The target is a STAS/SEC14 domain-containing protein from Bradyrhizobium.

Target sequence: MIEVDADLEEGIVTARFRGAVTNREFIDLATTIANFGSVDRVLVYLDWVGIDRWAFSVPTAGGVNEWRRARKMIARAALVHQPRLNRQAAWLAAFLRKEGVKVRSWRPQNADAAATWLRIV

Starting nanobody binder (both chains are numbered sequentially): QVQLQESGGGTVQPGGSLKLSCSAAPEFLSRFISVGWFRQAPGQEREFVAGINLYADSTYYADSVKGRFTISRDNAMNAVYLQMNSVKAEDTAVYYCAATRYLYLSGPGRPKAYWGQGTQVTVSS

A model of the two together, with the target as the first chain:
């Protein structure tokens, strides 16, 4: 499940991943971000602390395409996760950085620092 | 202020059709990701009916209404509609418009939602 708190006036999107995360949910998050077309690029807080598993092994071609659109709408991303997700986090970070997104990974105990870093003007 | 306002409820014969509307001020809807409908029959828990993601334009339905109900939106009117076709006696309920900042109105986490006042739909047998 993905819970999204979108504050478009502050330009911040918080996405909290909990339990099993489906391919549809991961794609719909991307499409939601991509379609913020009337706003400047947003700041994204990705909280993976509560994720148990991905209900899919690899992103689909359609999912990659939606995330290509979404990353054009992202200025900065903070990615909070446990060490067991290091590979997945590194893949997403590299993917986002191809479009110039500033991405940092954080351990859960450093979540407050991640939130502060995300909002640096 | 009225935030979510339902209309279009009433009495309909079995097999008939009815269209519900949910409207809000533009500044209210811009705070939400999904809008849709729940219903509650007497003595039952409130159950999910249909939802639409306002940014992805993706629709999703409870199994009990798939193929019979259609959710849609009108950006110019800041409104979301529920077209109810082939209605059955078990569709009799109070229908609530709901809005959420979550991707979906339904799911294991029971997403927090903002509620309208409800509109009665009665399928006369």
């Amino acid at each position: 499940m993905i819970e999204v708190d979108a504050d478009l006036e502050e330009g911040i999107v918080t996405a909290r991943f909990r339990g099993a995360v489906t391919n549809r949910e991961f794609i719909d998050l991307a499409t939601t971000i991509a379609n913020f077309g009337s706003v400047d690029r947003v700041l994204v807080y990705l909280d993976w602390v509560g994720i148990d598993r991905w209900a899919f092994s690899v992103p689909t071609a359609g999912g990659v395409n939606e995330w290509r659109r979404a990353r054009k709408m992202i200025a900065r991303a903070a990615l909070v996760h446990q060490p067991r997700l290091n590979r997945q986090a590194a893949w997403l970070a590299a993917f986002l950085r191809k479009e110039g997104v500033k991405v940092r990974s954080w351990r859960p105990q450093n979540a407050d620092a991640a939130a502060t870093w995300l909002r640096i003007v | 202020q009225v935030q979510l306002q339902e209309s279009g409820g009433g009495t309909v014969q079995p097999g008939g059709s009815l269209k519900l509307s949910c409207s809000a001020a533009p500044e209210f809807l811009s705070r939400f990701i999904s809008v849709g409908w729940f219903r509650q029959a007497p003595g039952q828990e409130r159950e999910f009916v249909a939802g639409i993601n306002l940014y992805a334009d993706s629709t999703y339905y409870a199994d009990s209404v798939k193929g019979r109900f259609t959710i849609s939106r009108d950006n110019a009117m800041n409104a979301v509609y529920l077209q109810m076709n082939s209605v059955k006696a078990e569709d009799t309920a109070v229908y609530y418009c709901a809005a959420t900042r979550y991707l979906y109105l339904s799911g294991p986490g029971r997403p927090k939602a903002y509620w309208g006042q409800g509109t009665q739909v009665t399928v006369s047998s």

All structures and binding outcomes described here are computed predictions, and none has been measured.

If the binder undergoes Ala56→Asn + Tyr60→Asp, its complex with the target is predicted to form far less readily. In the starting design, which is the first template, Ala56 of CDR2 rests against the target's helical Thr31, while Tyr60 makes no steady contact. The variant cannot be placed on the target with confidence, so its contacts are unknown. Asparagine may crowd the space that alanine fills, or the new aspartate may be repelled by the acidic target surface. The template is unchanged.

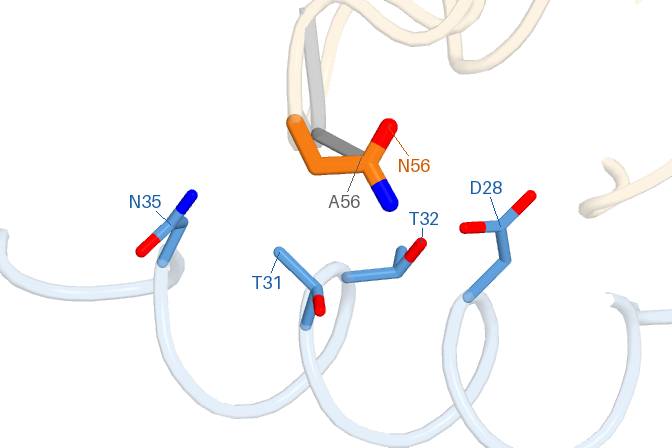
Ala56→Asn, laid onto the template's pose near target Asp28, Thr31, Thr32 and Asn35, with the old side chain gray, the new one orange and target residues blue. Only one of the repeated predictions is pictured each time, with dashes for its possible hydrogen bonds; the discussion ignores those that don't recur across predictions.

Ser30→Arg + Tyr102→Leu appears beneficial to predicted binding. In CDR1, Ser30 has no steady partner, and the longer arginine only grazes the target's Ala6. In CDR3, leucine lies against the target's strand residue Glu3 as tyrosine did, which suggests that this contact needs no aromatic ring. The binder's Arg101 also settles against target Asp5, with which it already forms a salt bridge. Neither edit is tested alone, and both enter the template.

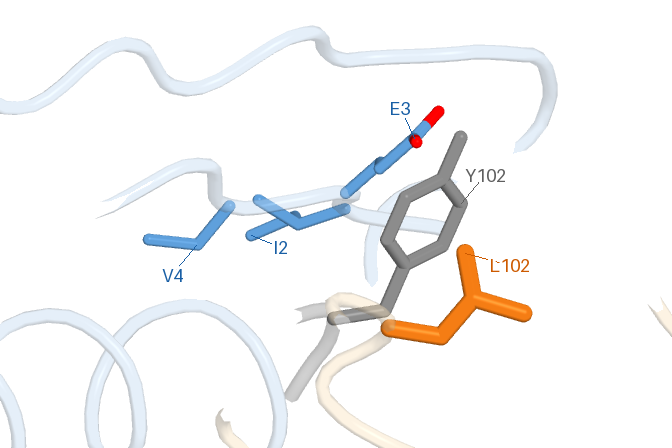
Tyr102→Leu beside target Ile2, Glu3 and Val4.

When Ile33→Phe + Tyr104→Lys is introduced, the modelled complex is much weaker. In the template, Ile33 of CDR1 touches the target's Val4. Tyr104 of CDR3 lies against the target helix at Arg24 and Glu25 and hydrogen-bonds to Arg24 and Asp28. No reliable binding mode emerges for the variant. A rigid phenyl ring may not fit where isoleucine sits, and lysine cannot reproduce tyrosine's flat surface, but this step does not separate the two effects. Both edits are dropped.

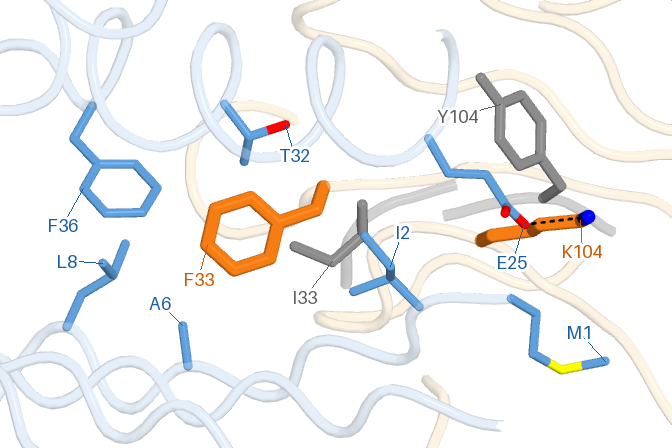
Ile33→Phe and Tyr104→Lys, with target Ile2, Ala6, Leu8, Glu25, Thr32 and Phe36 among the residues drawn.

The predicted interaction between the target and the Arg101→Lys + Leu103→Ile variant benefits. Both CDR3 positions form backbone hydrogen bonds with the target's N-terminal strand, 101 with Val4 and 103 with Ile2, and these bonds survive. Lysine keeps arginine's salt bridge to target Asp5 but gives up the one to Glu3. Isoleucine retains leucine's contacts with target Ile2, Val4 and Leu29 and also meets Glu25 and Asp28, so it spans strand and helix.

Its β-branched side chain favors an extended backbone, which may suit this strand-like pairing. The gain comes even though the binder's Tyr104 loses its hydrogen bonds to target Arg24 and Asp28, so those bonds seem dispensable. The pair is carried forward.

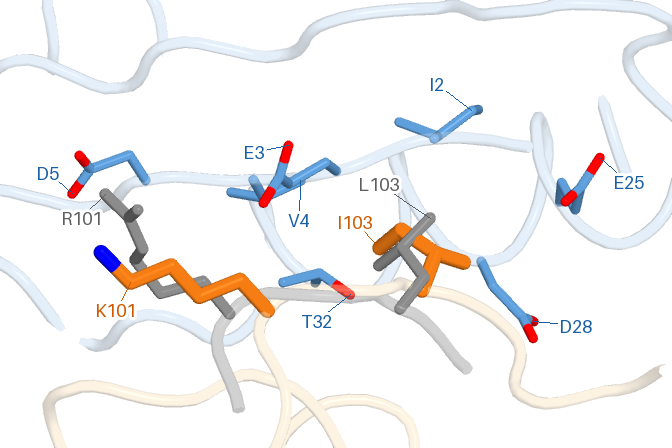
Arg101→Lys and Leu103→Ile among target Ile2, Glu3, Val4, Asp5, Glu25, Asp28 and Thr32.

If the binder undergoes Ile33→Ser + Ala56→Tyr + Ser58→Lys + Tyr60→Asp, the complex is expected to form much less readily. All of these positions touch the target in the template. Ile33 meets target Val4 and Thr32, Ala56 meets Thr31, Ser58 hydrogen-bonds to Asp28, and Tyr60 now leans on Arg24. The variant's placement is too uncertain to interpret. Lost nonpolar surface at 33 and added bulk at 56 and 58 are all plausible causes. The template stays as it is.

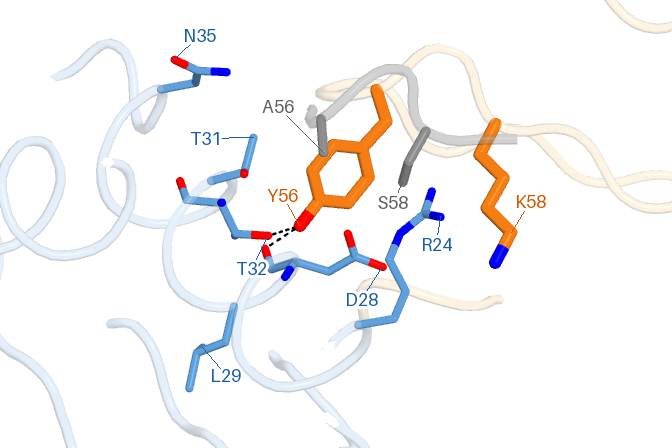
Ala56→Tyr and Ser58→Lys near target Arg24, Asp28, Leu29, Thr31, Thr32 and Asn35.

Ala56→Ser + Ile103→Lys appears strongly detrimental to computed binding. Serine is a modest change from the alanine beside target Thr31. Lysine, however, puts a charge where Ile103 nestles against the target's hydrophobic Ile2, Val4 and Leu29. The cost of burying that charge is the likelier explanation, although the edits are not isolated and the variant has no dependable pose. Neither edit is kept.

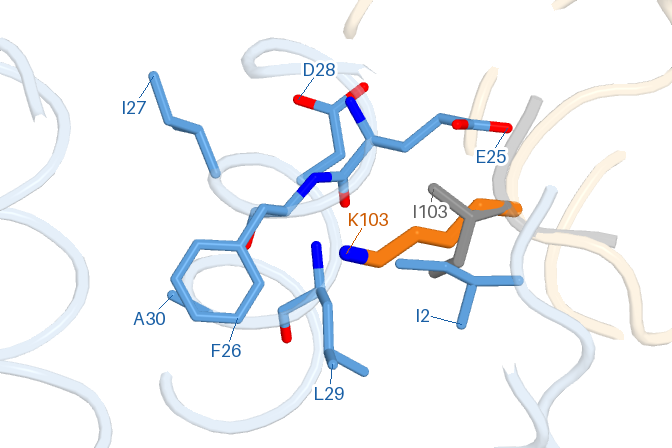
Ile103→Lys, laid onto the template's pose, with target Ile2 and the stretch from Glu25 to Ala30.

When Ser58→Thr + Lys112→Thr is introduced, the predicted complex is about as tight as before. The hydrogen bond from the binder's Ser58 to target Asp28 gives way to glancing contacts of threonine with Arg24 and Asp28. In CDR3, Lys112 only brushes target Glu3, and its replacement has no steady partner. The binder's Lys101 gains a contact with target Val4. These small changes suggest that neither original side chain is essential, and the template is retained.

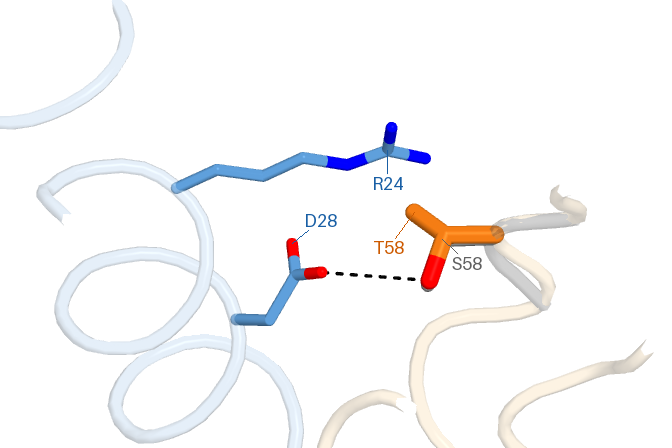
Ser58→Thr beside target Arg24 and Asp28.

The modelled interaction between the target and the Tyr55→Met + Leu102→Phe + Ile103→Met + Lys112→Arg variant suffers severely. In the template, Tyr55 of CDR2 covers target Thr32, Asn35 and Phe36 and makes a backbone hydrogen bond to Asn35. Leu102 lies on target Met1 and Glu3, Ile103 spans strand and helix, and Lys112 is peripheral. The variant finds no convincing position on the target. Flexible methionines may replace a ring and a branched side chain poorly, which would mean that hydrophobicity alone is insufficient. All the edits are discarded.

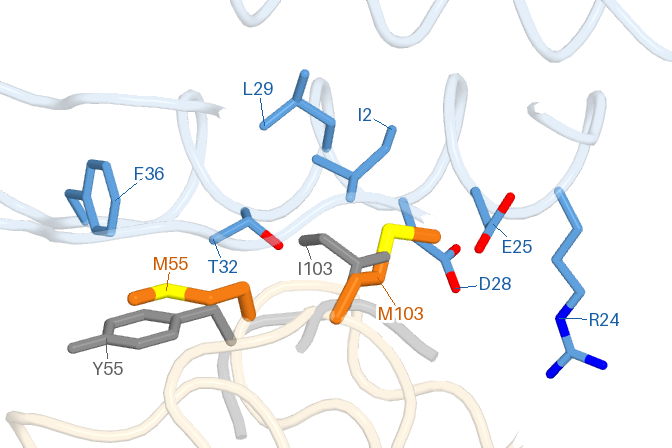
Tyr55→Met and Ile103→Met, laid onto the template's pose, with target Ile2, Arg24, Glu25, Asp28, Leu29, Thr32 and Phe36.

If the binder undergoes Leu105→Pro, its complex with the target is predicted to form more readily. Neither residue at this CDR3 position makes steady contact with the target, so the effect is presumably indirect. Proline restricts the backbone and may hold the neighboring residues 101 to 104 in their bound shape. Elsewhere, the binder's Ile33 gains a contact with target Phe36. Pro105 joins the template.

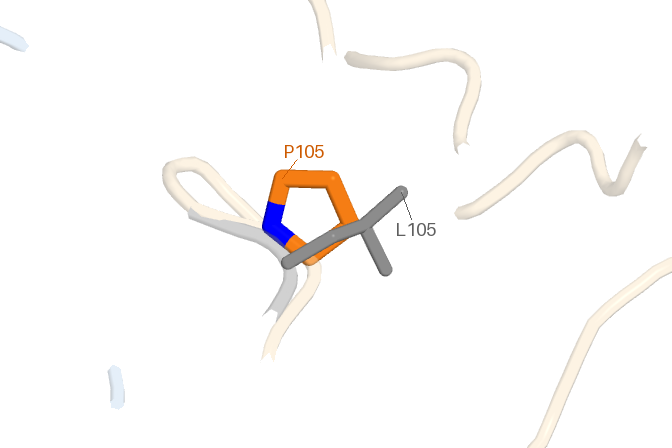
Leu105→Pro, with no target residue close enough to be drawn.

Ala56→Ser + Thr59→Asn + Ile103→Phe + Tyr104→Thr appears highly detrimental to predicted binding. In CDR2, Ser56 keeps the contact with target Thr31 and adds a hydrogen bond to Asp28, while Asn59 loses the backbone hydrogen bond that Thr59 makes to target Arg24. In CDR3, Phe103 only skims the target, without isoleucine's close packing or its backbone bond to Ile2. Thr104 no longer reaches target Glu25.

The binder's Tyr55 picks up target Leu8, but its Ile33 loses Phe36. The most extensive loss is at 103, which suggests that a ring fits poorly between strand and helix, though the other edits may contribute. The template does not change.

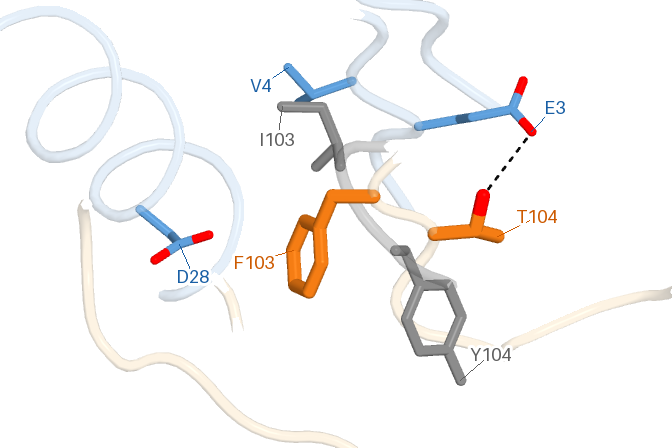
Ile103→Phe and Tyr104→Thr near target Glu3, Val4 and Asp28, with the old binder laid onto the new pose.

When Arg110→Glu is introduced, the computed complex is essentially no different in strength. Arg110 of CDR3 has no steady target contact. Glutamate forms a salt bridge with the target's Arg18 but also approaches the like charge of its Glu3, and the attraction and repulsion may cancel. The edit is not adopted.

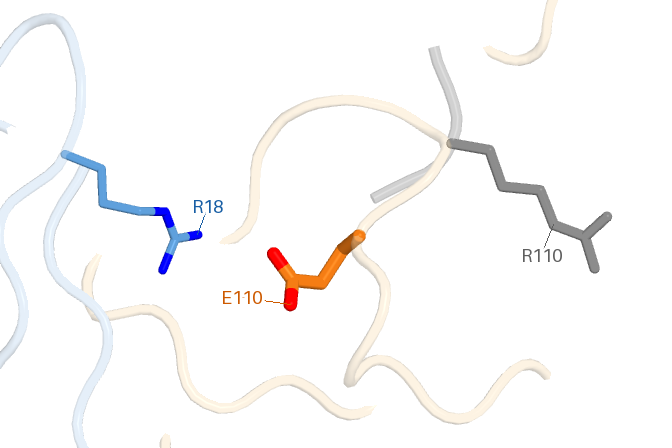
Arg110→Glu and target Arg18, with the old binder laid onto the new pose.

The predicted interaction between the target and the Pro108→Ser variant is largely unaffected. This CDR3 position has no steady contact with the target before or after the edit. Proline's rigidity seems to matter less here than at 105, and the template keeps Pro108.

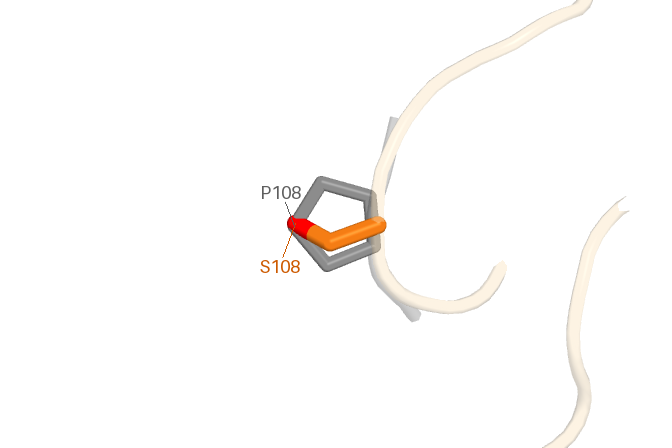
Pro108→Ser, with no target residue near enough to be shown.

If the binder undergoes Asn53→Gln + Tyr55→Val, the complex is expected to form far less readily. In CDR2, glutamine preserves asparagine's hydrogen bond to target Thr32. Valine still touches target Thr32 and Asn35, but it loses tyrosine's contact with Phe36 and the backbone hydrogen bond to Asn35. The binder's Ile33 also parts from target Thr32 and Phe36, and its Ile103 from Thr32. Removing the ring probably loosens packing along the helix, although the longer glutamine could also displace it. Neither edit is carried forward.

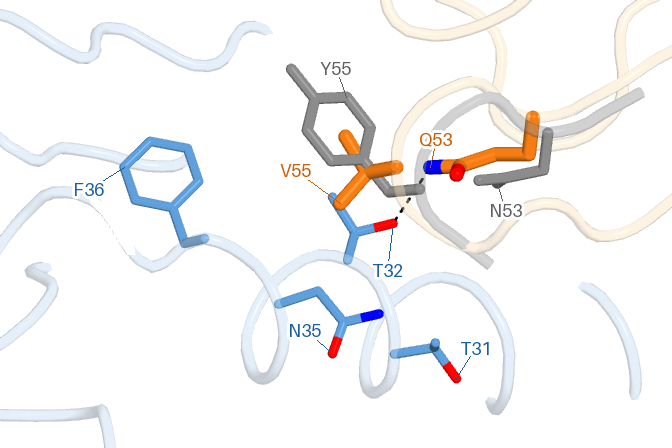
Asn53→Gln and Tyr55→Val beside target Thr31, Thr32, Asn35 and Phe36.

Ile33→Leu + Ser58→Thr appears markedly detrimental to modelled binding. The binder's Ile33 touches target Val4, Thr32 and Phe36, whereas leucine keeps only Phe36. Thr58 maintains the hydrogen bond to target Asp28 and rests against it. CDR3 loses its backbone bonds to target Ile2 and Val4, and its Leu102 loses Met1. Because Ser58→Thr is tolerated in an earlier combination, suspicion falls on leucine, whose different branching may shift the binder out of line with the strand. The template stands.

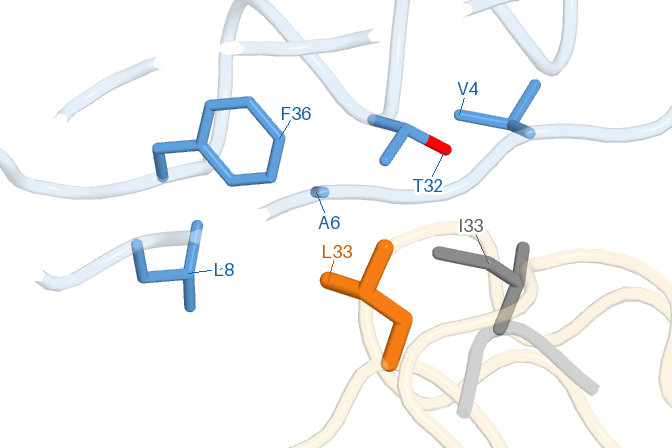
Ile33→Leu among target Val4, Ala6, Leu8, Thr32 and Phe36.

When Asp57→Leu + Tyr104→Lys + Pro111→Asp + Lys112→Tyr is introduced, the predicted complex is tighter. Position 57 in CDR2 and positions 111 and 112 in CDR3 make no steady target contact in either design. Lys104 lies against target Glu25 as tyrosine did, and the binder's Lys101 gains a contact with target Glu3. Lysine may complement the acidic Glu25, but it forms no salt bridge, and the contacts do not clearly explain the gain. Its acceptance here points to Ile33→Phe as the likelier cause of the earlier loss with Tyr104→Lys, though the template has since changed. All four edits are kept.

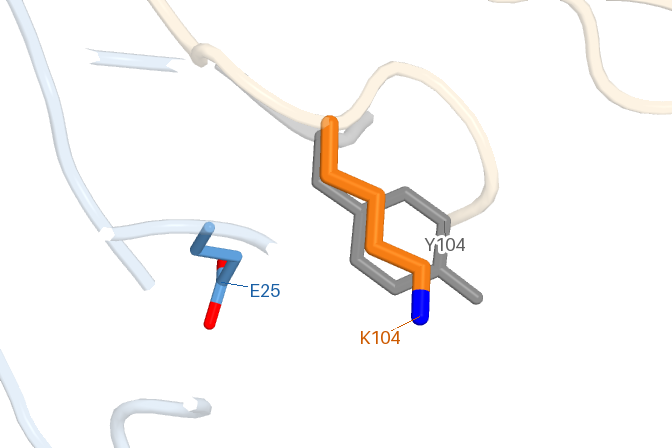
Tyr104→Lys beside target Glu25.

This variant is the best design overall, with a confidently modelled interface and far better predicted binding than the start. It carries Ser30→Arg + Asp57→Leu + Arg101→Lys + Tyr102→Leu + Leu103→Ile + Tyr104→Lys + Leu105→Pro + Pro111→Asp + Lys112→Tyr.

Final sequence: QVQLQESGGGTVQPGGSLKLSCSAAPEFLRRFISVGWFRQAPGQEREFVAGINLYALSTYYADSVKGRFTISRDNAMNAVYLQMNSVKAEDTAVYYCAATKLIKPSGPGRDYAYWGQGTQVTVSS

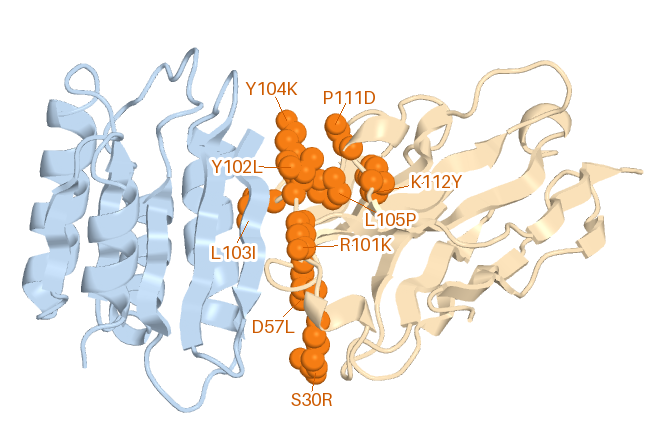
The whole final complex, with the target pale blue, the binder pale orange and the side chains that differ from the start as orange spheres.

The predictions favor a binder that pairs its CDR3 backbone with the target's strand at Ile2 and Val4 while covering the adjacent helix. Along the strand, they favor a positive side chain at binder position 101 for target Asp5, leucine at 102 over Met1 and Glu3, and isoleucine at 103 between strand and helix. Position 104 can be tyrosine or lysine against target Glu25, and proline helps at 105 without steady contact.

On the helix, the favored binder residues are isoleucine at 33 against target Thr32 and Phe36, a hydrogen-bonding amide at 53 for Thr32, a tyrosine ring at 55 reaching Phe36, and a small residue at 56 beside Thr31. The binder's Tyr60 supplies a hydrogen bond to target Asp28 in the final model, while positions 108 and 110 tolerate the changes tried.

The predictions disfavor variants that replace Ile33, Tyr55 or Ala56, put aspartate at 60, or place lysine, methionine or phenylalanine at 103. Each of these occurs only alongside other edits, so the individual attributions remain inferences.